Client: My target is a polymerase nucleotidyl transferase domain-containing protein from the Terrabacteria group: MLAVAEIADGVKEVAADYPVERIELFGSYAQNRATDNSDVDLLVEFTSLAVSLLTLSSLRRNLENRLGVSVDLVHLPLPEGSFLDVGETVMLYER

My starting binder is this nanobody: QVQLQESGGGLVQAGGSLRLSCAASGTIFDFFIMGWYRQAPGKQREWVAGILSRGSTYYADFVKGRFTISRDNAKNTVFLQMNSLKPEDTAVYYCNRYDYGPGGYVGPWGKGTQVTVSS

Co-folded model of the target and the binder:
Amino acid sequence: MLAVAEIADGVKEVAADYPVERIELFGSYAQNRATDNSDVDLLVEFTSLAVSLLTLSSLRRNLENRLGVSVDLVHLPLPEGSFLDVGETVMLYER
Amino acid sequence: QVQLQESGGGLVQAGGSLRLSCAASGTIFDFFIMGWYRQAPGKQREWVAGILSRGSTYYADFVKGRFTISRDNAKNTVFLQMNSLKPEDTAVYYCNRYDYGPGGYVGPWGKGTQVTVSS
């Protein structure tokens, strides 16, 4: 199980290679209730809305490789009317 | 292209249970976020539950504790187990995916499945 500071360090290293505006942590890690089986759940805002699925998949894979745990990405902005309730977040990276 | 088909709806007495299924046809991406939504006549569609591609689950406040979302990625299927149903749960239920394409686009809606809960 990772500390939030370790997640932040890995996110900062990987995000530098992508057109990322910001990344926020949500879910169990953000709520201090993560277990050894918990995924790292991230909100990501890119500098442009024109981001390919290959870029998203590459980002997720590189984050998983760097952190050694499963990562889920949720692309910002969240769609109207289909909004997940992500709760409180922790800012990990800002451009 | 991914096509979604909801099933498992029907008429049930208050306090009863139903299990909804959402089958994907075609290729499913392993990072799809899947969700259940519902729409009663004359009302706006509202989010019910969501499941991330790695399995984390999220629920709207009004259904938490009564419904359970799950997924079987081997079968390309998402489920909604609905227990302790109330008449106010009457609606057409839809599944959908959060498409990770440009702009975070929500993919096309499925046909929906009618759930009717009698008092």

Where does it sit?

Consultant: It lies across target strands carrying D41, D72 and V74, between a helix bearing L53, R60 and E64 and a loop spanning P77 to D85. Numbering is sequential along each chain, with no antibody scheme. All structures and outcomes here are computed predictions, untested by experiment.

Client: Binder F29 has no stable contact, while L52 in CDR2 rests against target F26, D41, D72 and V74. Would F29Q/L52R strengthen binding?

Consultant: No, predicted binding weakens, and no reliable pose emerges. Arginine may fit poorly in leucine's partly hydrophobic site, though either mutation could be responsible.

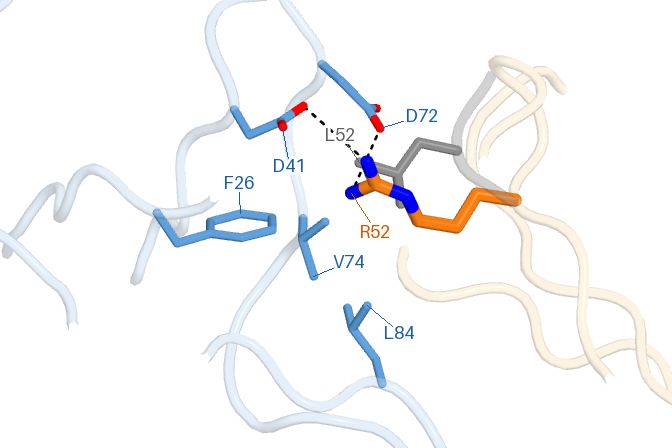
L52R, with the old side chain gray, the new one orange, and target F26, D41, D72 and V74 blue. The close-ups each come from a single predicted structure, whose polar contacts are dashed; only those that persist from model to model count as bonds in the text.

Client: Binder R54 forms a salt bridge with target E64 but lies near the positive R60. Does R54Y make a better binder?

Consultant: No, a worse one in the prediction, with uncertain placement. The salt bridge probably matters more than the repulsion.

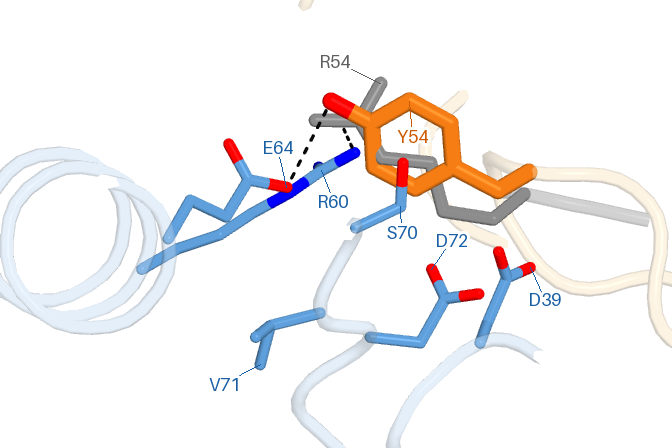
R54Y near target R60, E64 and D72.

Client: Binder S53 hydrogen-bonds to target R60 and D72. Tell me whether S53Y affects binding.

Consultant: It seems to: modelled binding weakens, and the binder finds no convincing position. The ring may be too bulky here.

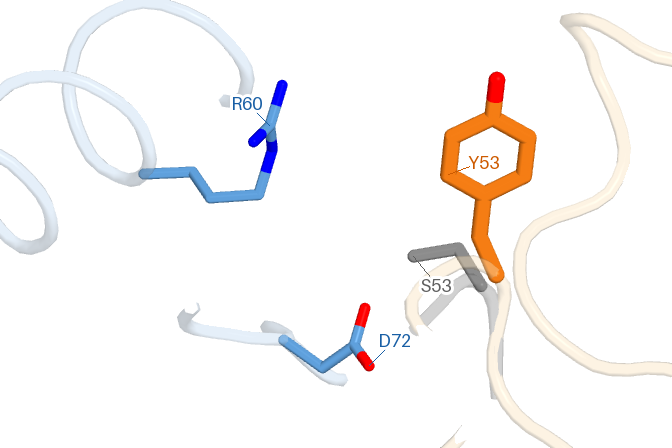
S53Y beside target R60 and D72.

Client: Binder Y58 touches target F26 and L84 and hydrogen-bonds to D41; binder G101 grazes target V51 and H75. Predict the consequence of Y58W/G101S.

Consultant: Probably weaker engagement, with no dependable pose predicted. Losing the tyrosine hydroxyl could matter, but so could changing the glycine.

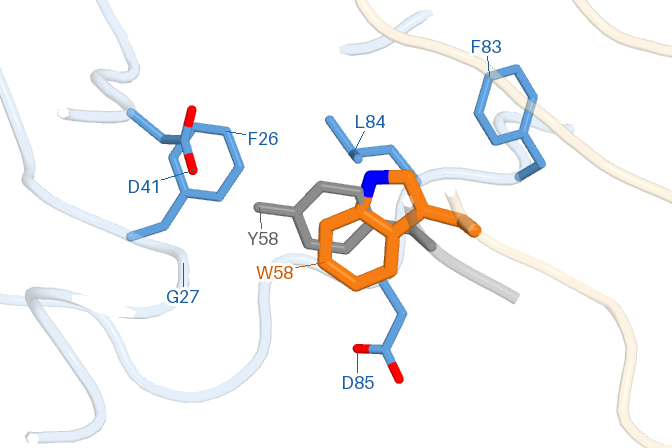
Y58W among target F26, D41 and L84.

Client: Binder S56 hydrogen-bonds to target D41. Y100 in CDR3 contacts target L56 and L73, bonding to the latter's backbone. Would S56E/Y100D strengthen binding?

Consultant: No, it is expected to weaken sharply, and the pose is unresolved. One new carboxylate may repel D41 while the other faces leucines.

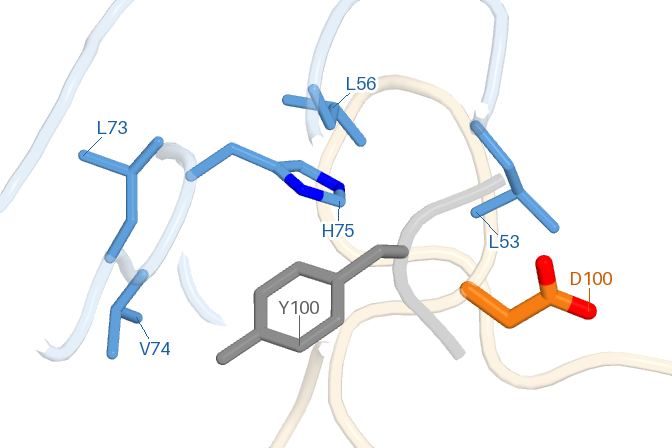
Y100D near target L53, L56 and L73.

Client: Binder Y98 in CDR3 touches target P79 and hydrogen-bonds to the H75 backbone. Does Y98R make a better binder?

Consultant: Yes, by prediction, so this design becomes the current lead. R98 bonds to the target backbone at H75 and P77 and lies against H75, P79 and F83. Binder W47 and V106 also gain contacts with that loop. A long, flexible polar side chain may suit it better than a ring.

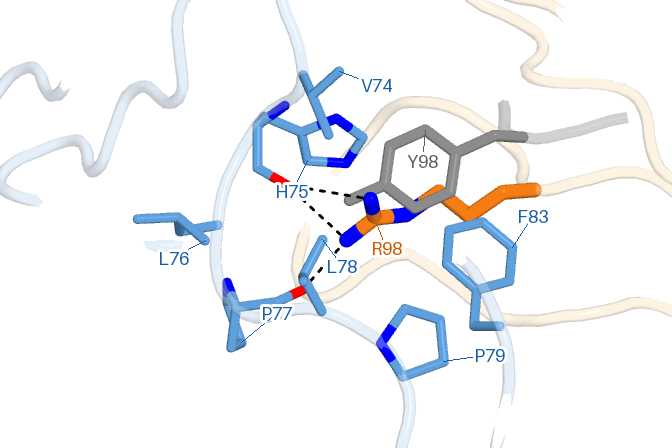
Y98R with target H75, P77, P79 and F83.

Client: Binder I33 in CDR1 leans on target V74 and F83. Does I33T affect binding?

Consultant: It seems to: computed binding falls steeply. T33 only brushes V74, suggesting that this hydrophobic patch needs isoleucine's nonpolar shape.

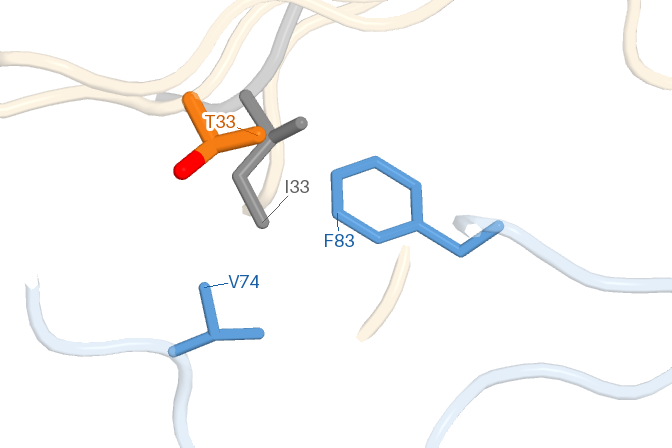
I33T beside target V74 and F83.

Client: Binder R98 holds the target backbone at H75 and P77, and binder Y105 skims target P79. What do you predict for R98E/Y105H?

Consultant: Stronger engagement is expected, making this the current lead. The pose shifts, and E98 hydrogen-bonds to target S82 and the F83 backbone, while H105 still skims P79. The different grip on the loop may help, but neither mutation can take sole credit.

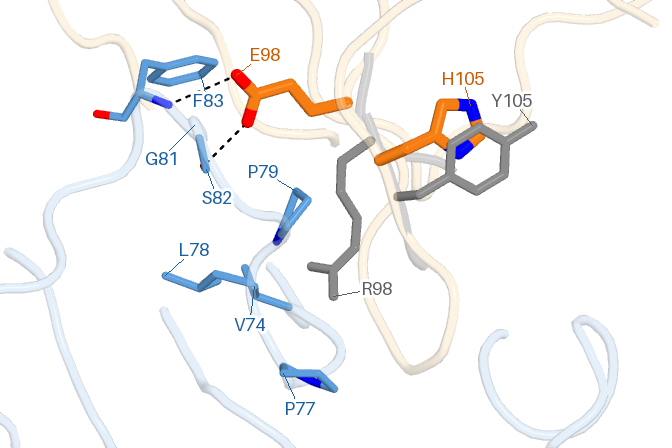
R98E/Y105H near target P79, S82 and F83.

Client: Binder L52 now contacts target F26, D72 and L84, while binder E98 holds target S82 and F83. Would L52N/E98S strengthen binding?

Consultant: No, predicted binding is far weaker, with no trustworthy pose. The pair plausibly sacrifices both hydrophobic packing and reach toward the loop.

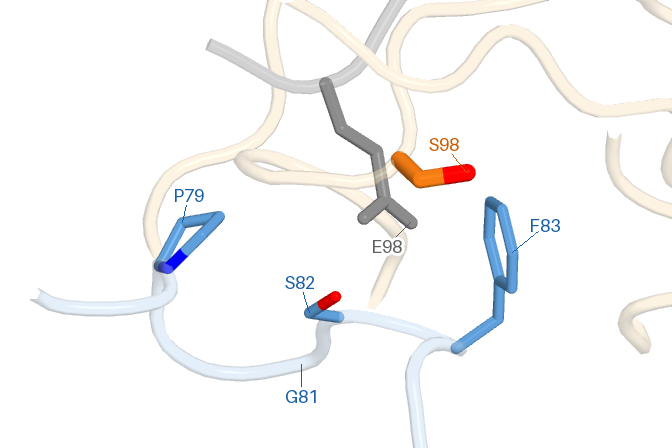
E98S, overlaid on the earlier design's pose, with target S82 and F83.

Client: Binder G104 makes slight contact with target P79. Does G104F make a better binder?

Consultant: No, a much worse one is predicted, without a settled placement. CDR3 may need glycine's flexibility or lack room for a ring.

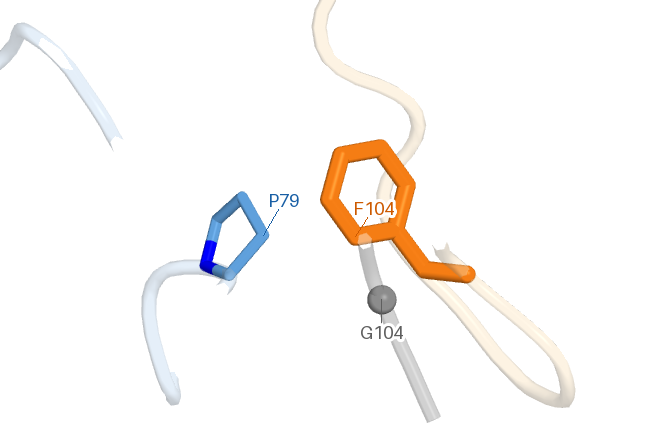
G104F beside target P79.

Client: Tell me whether E98Y affects binding, given the binder glutamate's bonds to target S82 and F83.

Consultant: It seems to: modelled binding weakens greatly. The pose shifts, Y98 bonds to the target backbone at H75 and P77, and binder D30 loses its salt bridge with target R60. The rigid ring may seat the whole binder less well.

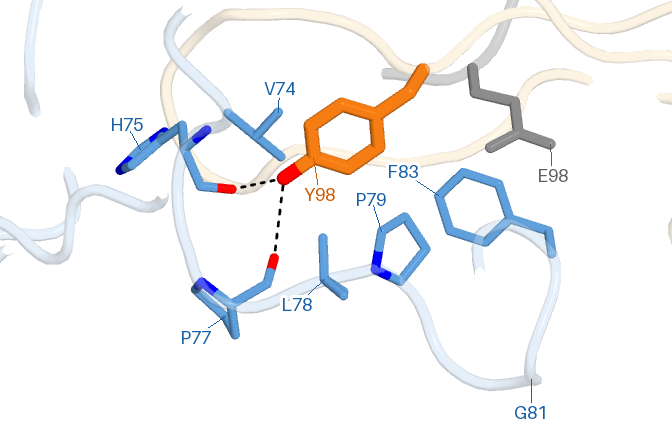
E98Y with target H75, P77, P79 and F83.

Client: Binder L52 meets target F26, D72 and L84, and binder S56 hydrogen-bonds to target D41 and D72. Predict the consequence of L52V/S56N.

Consultant: Probably much weaker engagement, and the computed pose is unreliable. Valine may fall short, or asparagine may disturb serine's bonds; the effects cannot be separated.

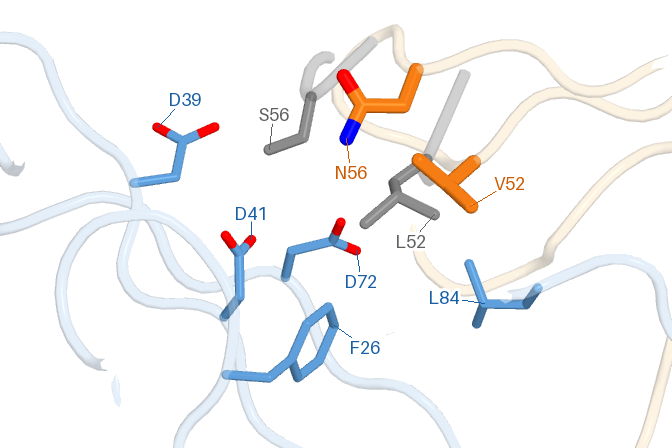
L52V/S56N among target F26, D41, D72 and L84.

Client: Binder S53 bonds to target R60 and D72, and binder E98 to target S82 and F83. Would S53G/E98R strengthen binding?

Consultant: Yes, it is predicted to, and this becomes the current lead, retaining H105. The pose shifts. G53 keeps the backbone bond to D72, R98 regains target H75 and P77, and binder F31 again meets target L53. Glycine may let CDR2 settle more comfortably, though its contribution is not isolated.

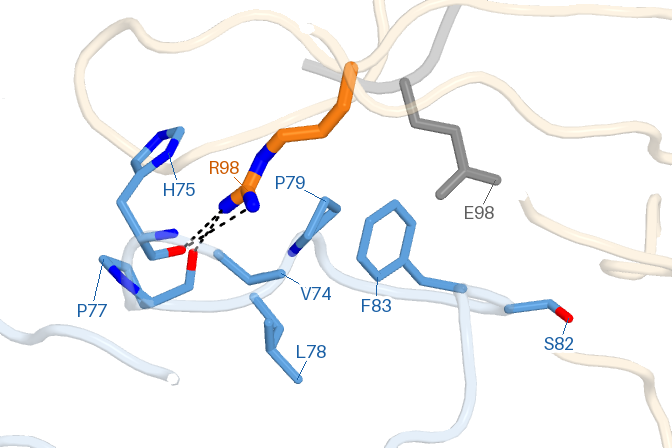
E98R near target H75, P77, P79 and F83.

Client: Binder L52 covers target F26, D41, D72 and V74. Binder Y58 touches target F26, G27 and L84 and bonds to D41. Does L52D/Y58Q make a better binder?

Consultant: No, a far worse one by prediction, with no clear docking. Aspartate would face two target carboxylates, and glutamine probably gives up aromatic packing.

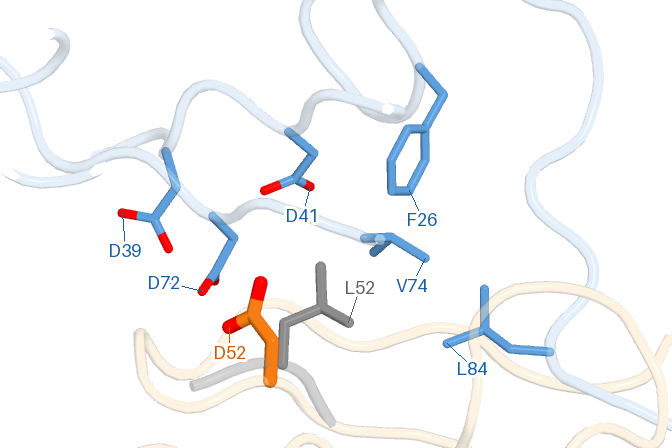
L52D, overlaid on the earlier design's pose, with target F26, D41 and D72.

Client: Binder D30 hydrogen-bonds through its backbone to target R60. Does D30E affect binding?

Consultant: It seems to: predicted binding drops sharply, and placement becomes uncertain. The charge is unchanged, and that backbone contact does not explain the loss.

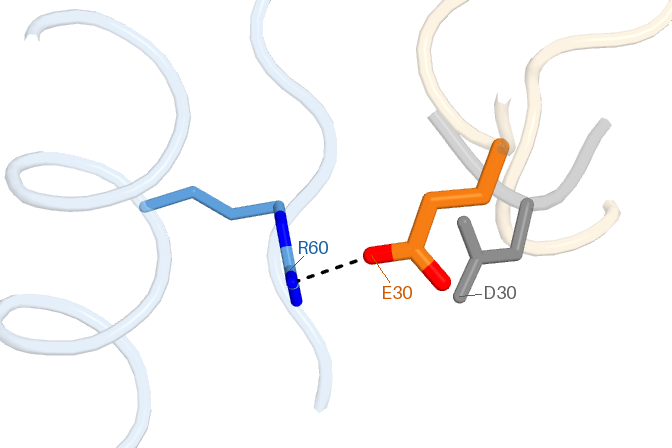
D30E beside target R60.

Client: Binder G50 grazes target L84, and binder L52 sits against target F26, D41, D72 and V74. What would G50F/L52Y do to engagement?

Consultant: It is expected to weaken greatly, leaving no credible pose. Two added rings probably overcrowd this part of the interface.

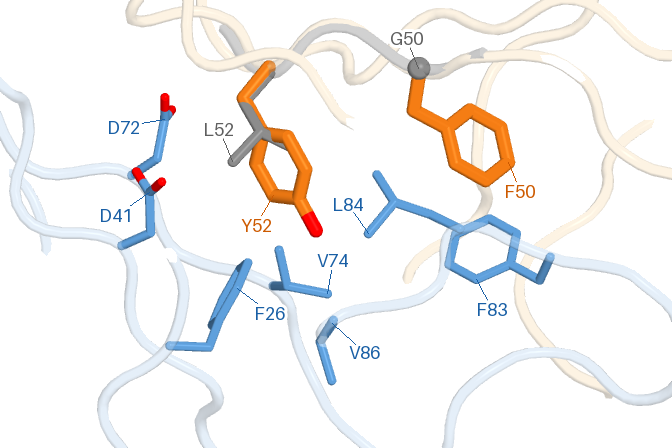
G50F/L52Y, overlaid on the earlier design's pose, with target F26, V74 and L84.

Client: Binder I33 now rests on target V74. Would I33M strengthen binding?

Consultant: No, modelled binding is much weaker. Yet M33 reaches target V74, F83 and L84, while hydrogen bonds elsewhere are both gained and lost. The contacts offer no clear explanation, though isoleucine's particular shape may matter.

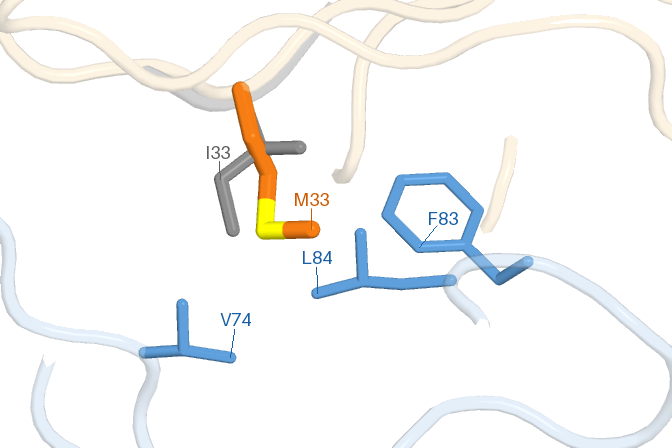
I33M with target V74, F83 and L84.

Client: Binder G53 bonds through its backbone to target D72. Does G53I make a better binder?

Consultant: No, a far worse one is predicted. That bond survives, but binder D30 loses its bond to target R60, and binder F31 loses target L56 and R60. Bulk here may displace neighboring CDR1.

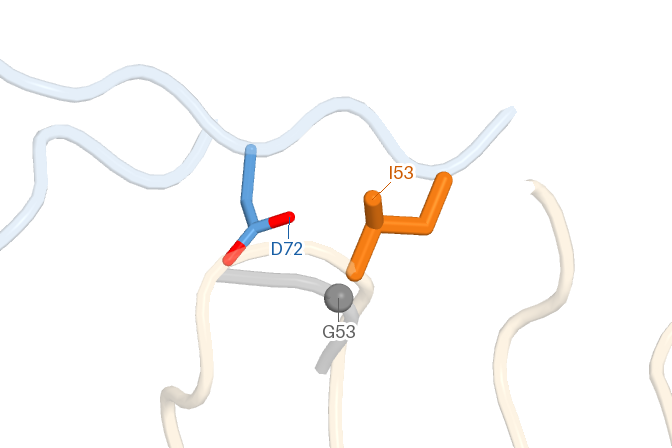
G53I beside target D72.

Client: Which design comes out best?

Consultant: The one carrying S53G/Y98R/Y105H, with a confidently modelled interface and far better predicted binding than the start: QVQLQESGGGLVQAGGSLRLSCAASGTIFDFFIMGWYRQAPGKQREWVAGILGRGSTYYADFVKGRFTISRDNAKNTVFLQMNSLKPEDTAVYYCNRRDYGPGGHVGPWGKGTQVTVSS

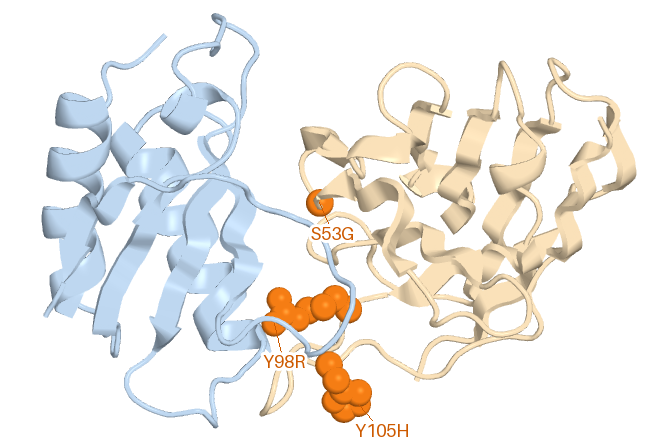
The final complex, with the target pale blue, the binder pale orange and side chains differing from the start as orange spheres.

Client: What does this target want from a binder?

Consultant: The predictions favor a closely fitted CDR2 over the target's strands: L52 against target F26 and V74, the hydroxyls of S56 and Y58 at target D41, and R54 paired with target E64. Binder position 53 does best small, with its backbone bonding to target D72.

On the helix side, they favor keeping binder D30, F31 and Y100 against target L53, L56 and R60. Toward the loop, the best design keeps binder I33 on target V74 and framework W47 along target S82 to D85. Binder position 98 appears to want a long polar side chain that bonds to the target backbone. Arginine has the clearest support, glutamate also appears in an improved design, and the separate value of binder H105 is unknown.

The predictions disfavor bulk at binder positions 53 and 104, and tyrosine at 54 or 98. Every design replacing L52 fares worse, although each carries a second mutation. Even conservative changes such as D30E and I33M can be costly, and extra contacts do not guarantee better predicted binding.